# Nanobody variants against D,D-heptose 1,7-bisphosphate phosphatase

The starting design is a 119-residue nanobody that lays its CDR3 loop along a strand of the target, D,D-heptose 1,7-bisphosphate phosphatase. Every structure here is predicted, and every binding outcome is computed from those structures rather than measured.

Target sequence: MKLIILDRDGVLNHDRDDFVKSADEWVPIEGSMDAVAFLKQADYTVVVATNQSGIGRHYFTMQDLNEMHEKLHRLAREAGGGIDGIWFCPHTDSARCHCRKPKPGMVEDILDRFNMSAEGVYMVGDSLRDLQAIAAVGGQPVLVLTGKGKKTLAAGGLPENTQVFDDLLAFAKHLNTQPAPQQDALCSG

Starting design: QVQLVESGGGMVQPGGSLRLSCAASGFTFSSYDMSWVRRAPGKGPEWVSYISSDGSSKLYADSVKGRFTISRDNAKNTLYLQMNSLKPEDTALYYCARGFGVFYFDDYWGQGTQVTVSS

Binder V102 and Y104 form backbone hydrogen bonds with target I86 and D84, respectively. Around this pairing, binder F100 rests on target F88 and P90, binder F103 lies against target W87 and R113, and binder R98 forms salt bridges with target D109 and D112. CDR2 and the framework add contacts, including those of binder W47 with target M62 and F88.

## 1. F105K

Binder F105, which lies against target D84 and F114, becomes lysine. Predicted binding is essentially unchanged, and the start remains the running best. The lysine forms a salt bridge with target D84 but leaves F114 and approaches the positive K40, so gains and losses may cancel.

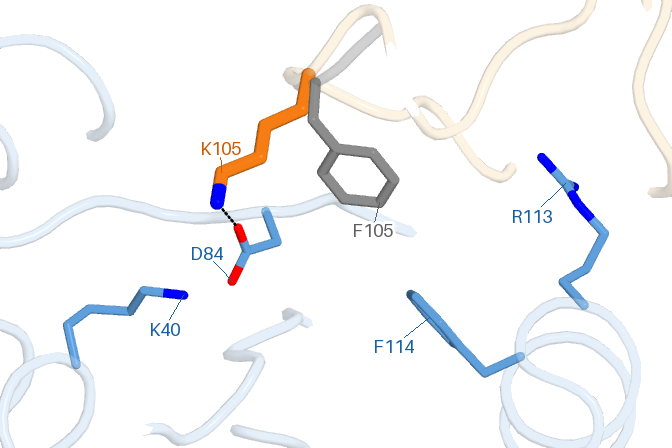
F105K near target K40, D84 and F114, with the old side chain gray, the new one orange and target residues blue. These views use one predicted model apiece and draw its polar contacts as dashes; some don't hold up in repeat predictions, and the text doesn't count them.

## 2. V102L/F105N

Binder V102, backbone-paired with target I86, becomes leucine, while asparagine replaces the ring resting on target D84 and F114. Predicted binding is improved, and both edits carry forward. L102 keeps the pairing, N105 only grazes target D84, and binder F103 and Y108 take over contact with target F114. Neither edit can be credited alone.

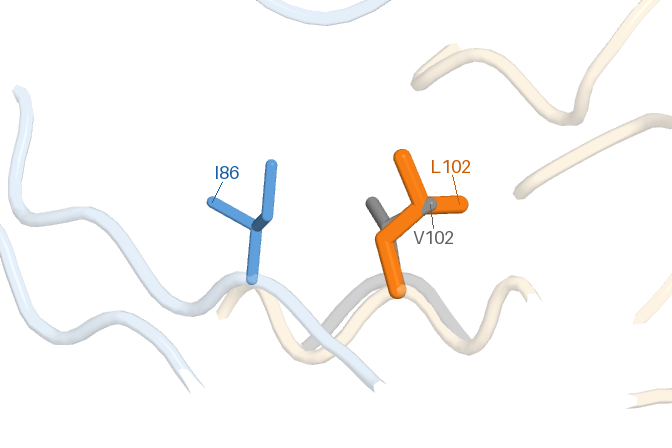
V102L beside target I86.

## 3. L102I

Binder L102, whose backbone bonds to target I86, changes to its isomer isoleucine. This is a better predicted binder and becomes the running best. The backbone bond persists, and binder Y50 loses a hydrogen bond to target H91, so the contacts do not explain the gain. Isoleucine may combine valine's preference for strands with leucine's bulk.

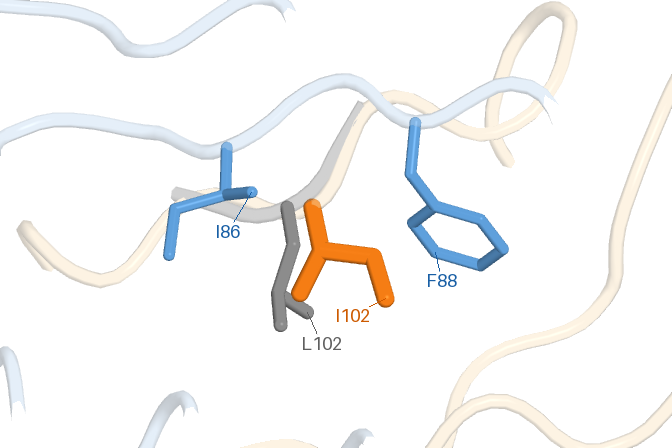
L102I with target I86 and F88.

## 4. F103Y

A hydroxyl is added to binder F103, which sits among target W87, R113 and F114. Predicted binding is reduced, so design 3 stays the running best. Tyrosine retains the first two contacts but loses target F114, perhaps because a polar tip fits this largely nonpolar patch poorly.

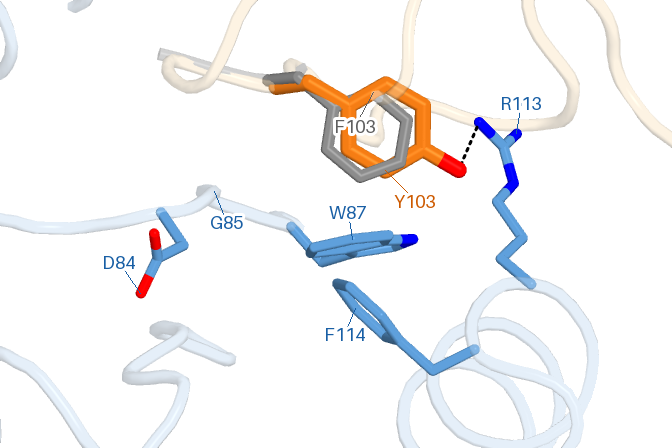
F103Y among target W87, R113 and F114.

## 5. R98E

This edit reverses the charge of binder R98, the salt-bridge partner of target D109 and D112. Predicted binding is improved, and E98 joins the running best. The bridges vanish, the glutamate sits near the similarly negative target D112, and binder V2 gains contact with that aspartate. Simple electrostatics would suggest the opposite outcome, and the contacts offer no convincing explanation.

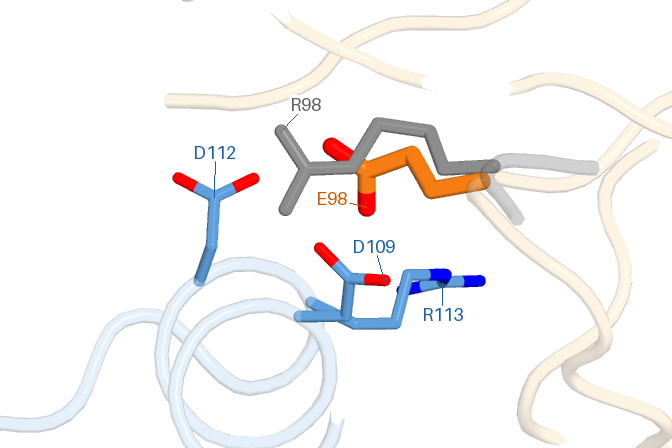
R98E facing target D109, D112 and R113.

## 6. Y32A/Y104T

Two binder tyrosines shrink: Y32 in CDR1, which touches target D109 and D112, and Y104, which lies against target H69, H73 and I86. The result is a much poorer predicted binder than design 5, and neither edit is kept. A32 has no stable contact. T104 hydrogen-bonds to the target backbone at I83 and D84 but loses H69 and I86. Lost ring packing at either site could be responsible.

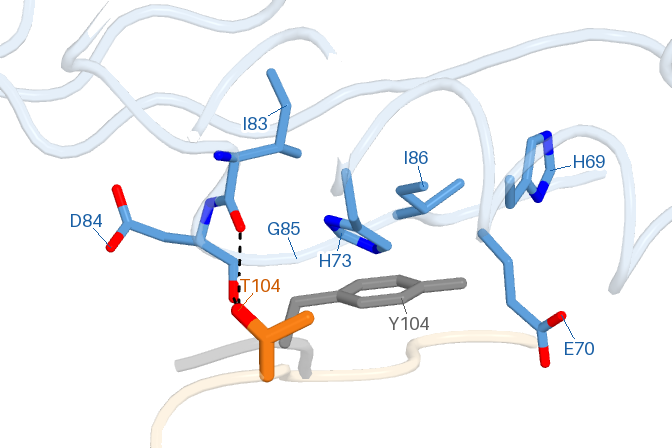
Y104T near target H69, H73, I83, D84 and I86.

## 7. Y32S/Y104F

Binder Y32, beside target D109 and D112, becomes serine, and binder Y104 sheds its hydroxyl at the site formed by target H69, H73 and I86. Predicted binding is sharply reduced, leaving design 5 in place. S32 makes no lasting contact, while F104 holds target H73 and I86 but not H69. This pair alone cannot apportion the loss.

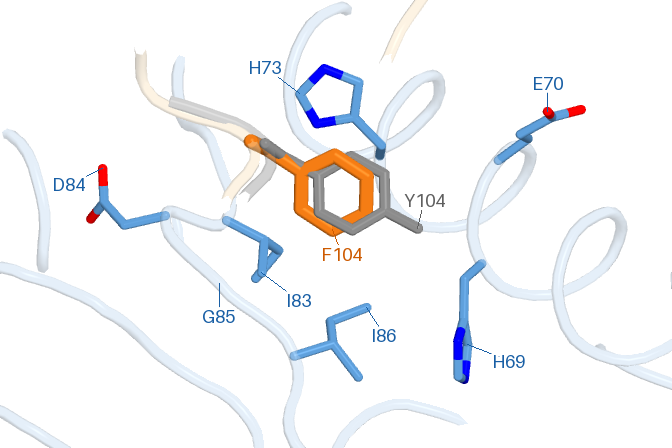
Y104F with target H69, H73 and I86.

## 8. G99R/I102F

Binder G99, which just brushes target D109, becomes arginine, and binder I102, paired with target I86, becomes phenylalanine. This design is a far poorer predicted binder and is set aside. R99 gains a salt bridge to target D109 and F102 reaches target F88, so the contacts do not account for the drop. Replacing glycine or adding a bulky ring might strain the loop.

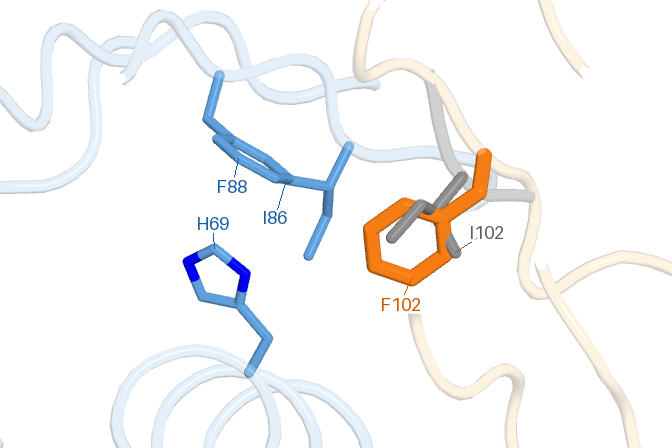
I102F near target H69, I86 and F88.

## 9. G101M/Y104L

Methionine replaces binder G101, which skims target I86 and W87, and leucine replaces binder Y104 against target H69, H73 and I86. Predicted binding is greatly reduced, so design 5 stands. M101 meets target W87, but L104 loses the backbone bond to target D84 and moves onto W87, R113 and F114, displacing binder F103. The loop appears to have slipped out of its earlier alignment, which may explain the cost.

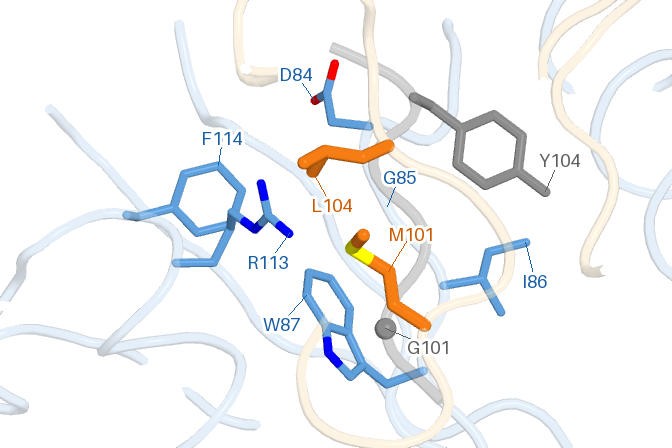
Y104L and G101M near target W87, R113 and F114, with the old binder overlaid on the new pose.

## 10. Y104F

Binder Y104, against target H69, H73 and I86, now loses its hydroxyl with no accompanying edit. Predicted binding is reduced, and tyrosine stays. Phenylalanine keeps those contacts and adds target I83, leaving the hydroxyl's advantage unexplained. The loss is smaller than in design 7, suggesting that Y32S carries a cost there.

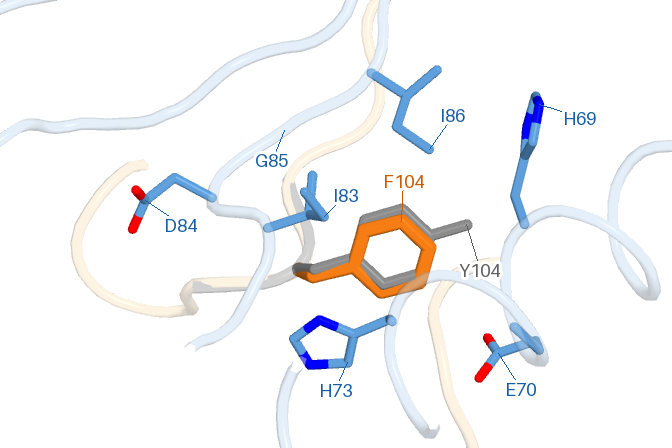
Y104F among target H69, H73, I83 and I86.

## 11. F103V

Valine replaces binder F103 on target W87, R113 and F114. This makes a much poorer predicted binder, and design 5 remains the running best. Valine reaches the same residues but may fill the space less well. Nearby, binder Y104 leaves target H69, and binder N105 loses a backbone bond to target D84.

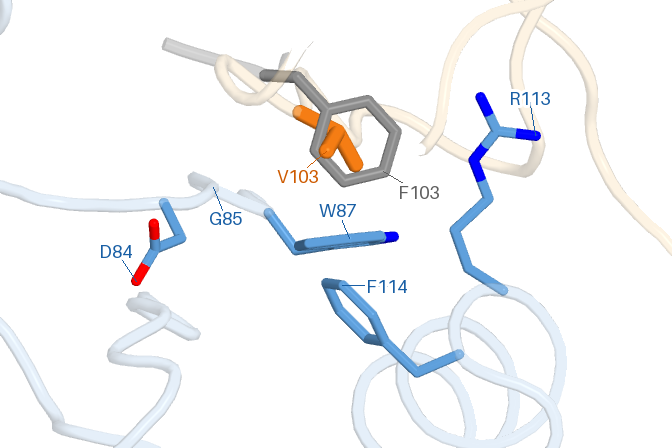
F103V against target W87, R113 and F114.

## 12. G101Q/F103I

Binder G101, scarcely in contact with target I86 and W87, becomes glutamine, while binder F103, on target W87, R113 and F114, becomes isoleucine. Predicted binding is improved, and this design becomes the running best. Both new side chains meet target W87, and I103 keeps target R113 but not F114. Binder F100 also gains a backbone bond with target F88. The longer strand pairing may be the benefit, though neither edit is isolated.

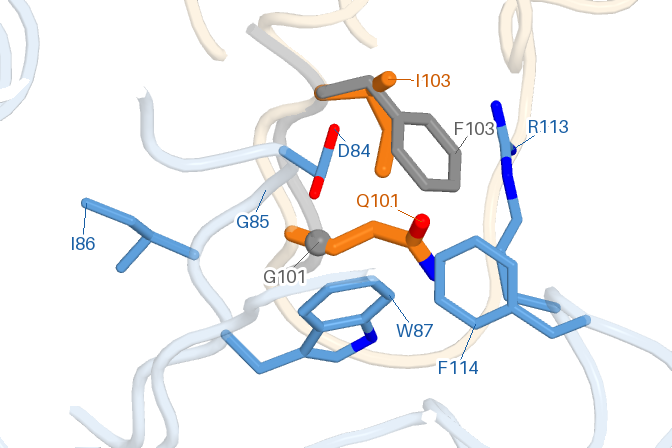
F103I and G101Q around target I86, W87, R113 and F114.

## 13. F100W/Y108W

Two binder rings become tryptophan. F100 covers target M62, F88 and P90, while Y108 touches target M1, T45, D84 and F114 and hydrogen-bonds to T45. Predicted binding is strongly reduced, so design 12 is retained. W100 preserves its contacts, whereas W108 trades target M1 for V47 and loses the T45 bond. That loss or crowding at either position could matter.

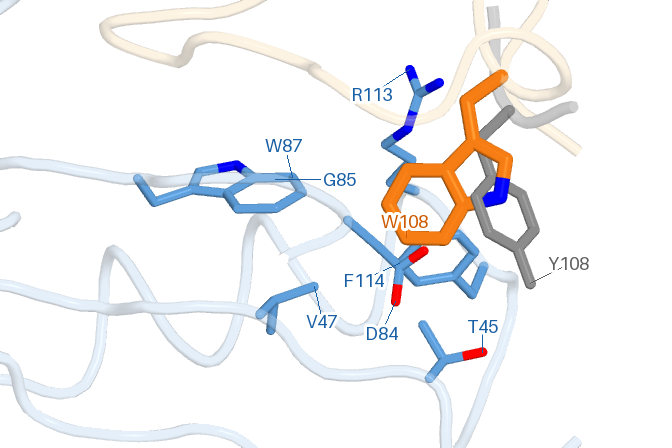
Y108W near target T45, V47, D84 and F114.

## 14. Y104M/N105S

Binder Y104, on target H69, H73 and I86, becomes methionine. Binder N105, which in the running best bonds to target D84 through both backbone and side chain, becomes serine. The pair gives a far poorer predicted binder and is dropped. M104 loses target H69 and I86, S105 hardly reaches target D84, and binder Y108 leaves target T45 and D84. This end of the interface seems to loosen as a whole.

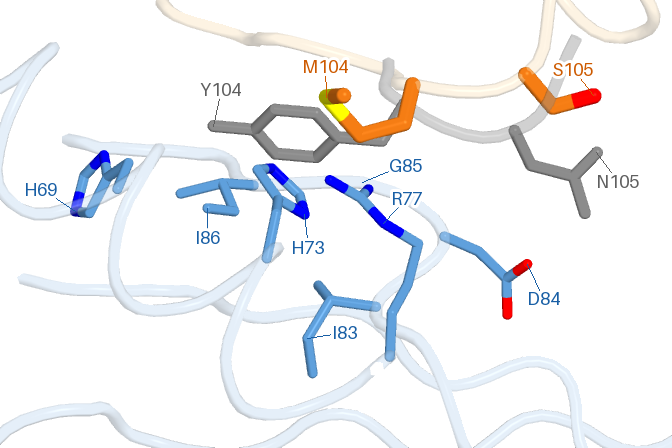
Y104M and N105S beside target H69, H73, D84 and I86.

## 15. F100Y

Binder F100, resting on target M62, F88 and P90, gains a hydroxyl. Predicted binding is greatly reduced, and phenylalanine stays. Tyrosine keeps the backbone bond to target F88 but loses M62, and binder Y108 leaves target D84. A polar group is probably costly on this hydrophobic surface.

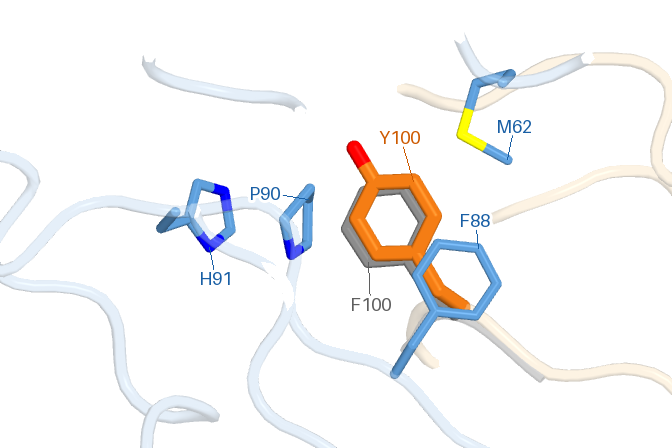
F100Y with target M62, F88 and P90.

## 16. Q101I/I103N

Binder Q101, against target W87, becomes isoleucine, and binder I103, against target W87 and R113, becomes asparagine. This is a much poorer predicted binder than design 12 and is not kept. The nanobody cannot be placed reliably, so its contacts are unknown. Putting a polar amide at position 103 is one plausible cause, but Q101I may contribute.

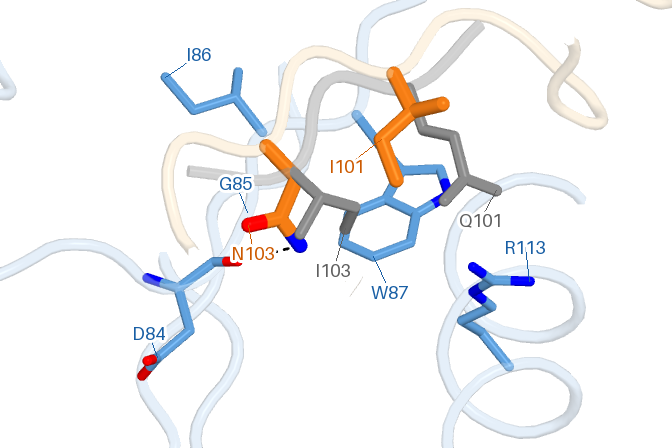
I103N and Q101I with target I86, W87 and R113.

## What the target wants

Design 12 is the best overall and a far better predicted binder than the start. It carries R98E/G101Q/V102I/F103I/F105N, and its interface is modelled with confidence.

Final design: QVQLVESGGGMVQPGGSLRLSCAASGFTFSSYDMSWVRRAPGKGPEWVSYISSDGSSKLYADSVKGRFTISRDNAKNTLYLQMNSLKPEDTALYYCAEGFQIIYNDDYWGQGTQVTVSS

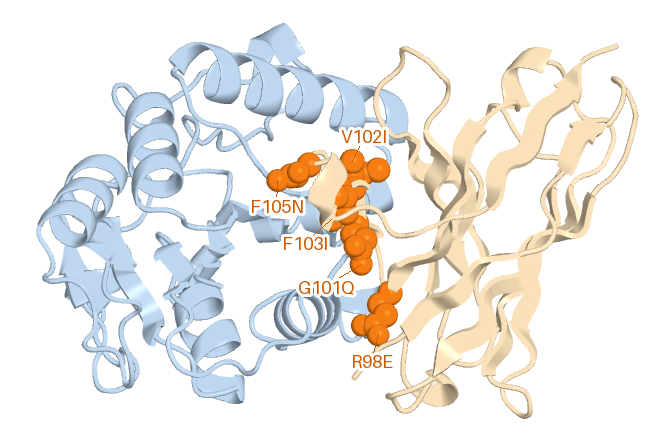
The final complex, with the target pale blue, the binder pale orange and side chains that differ from the start as orange spheres.

The predictions favor a CDR3 that pairs like a strand with target D84, I86 and F88, through binder positions 100, 102, 104 and 105. Along that stretch they prefer phenylalanine at 100 on the hydrophobic patch around target M62, isoleucine at 102, and tyrosine at 104 against target H69 and H73. Binder Q101 and I103 are favored as a pair over target W87, and binder N105 offers hydrogen bonds to target D84.

At the edges, the predictions support keeping binder Y32 and Y108, though the evidence comes from paired edits. They also prefer glutamate to arginine at binder position 98, despite its acidic neighbors.

They disfavor tyrosine at binder position 100, small or polar side chains at 103, every tested replacement of Y104, and added bulk at 99 and 102 together. Neither design that adds a salt bridge at an edited position improves predicted binding, so backbone pairing and side-chain fit appear to matter more here than matching charges.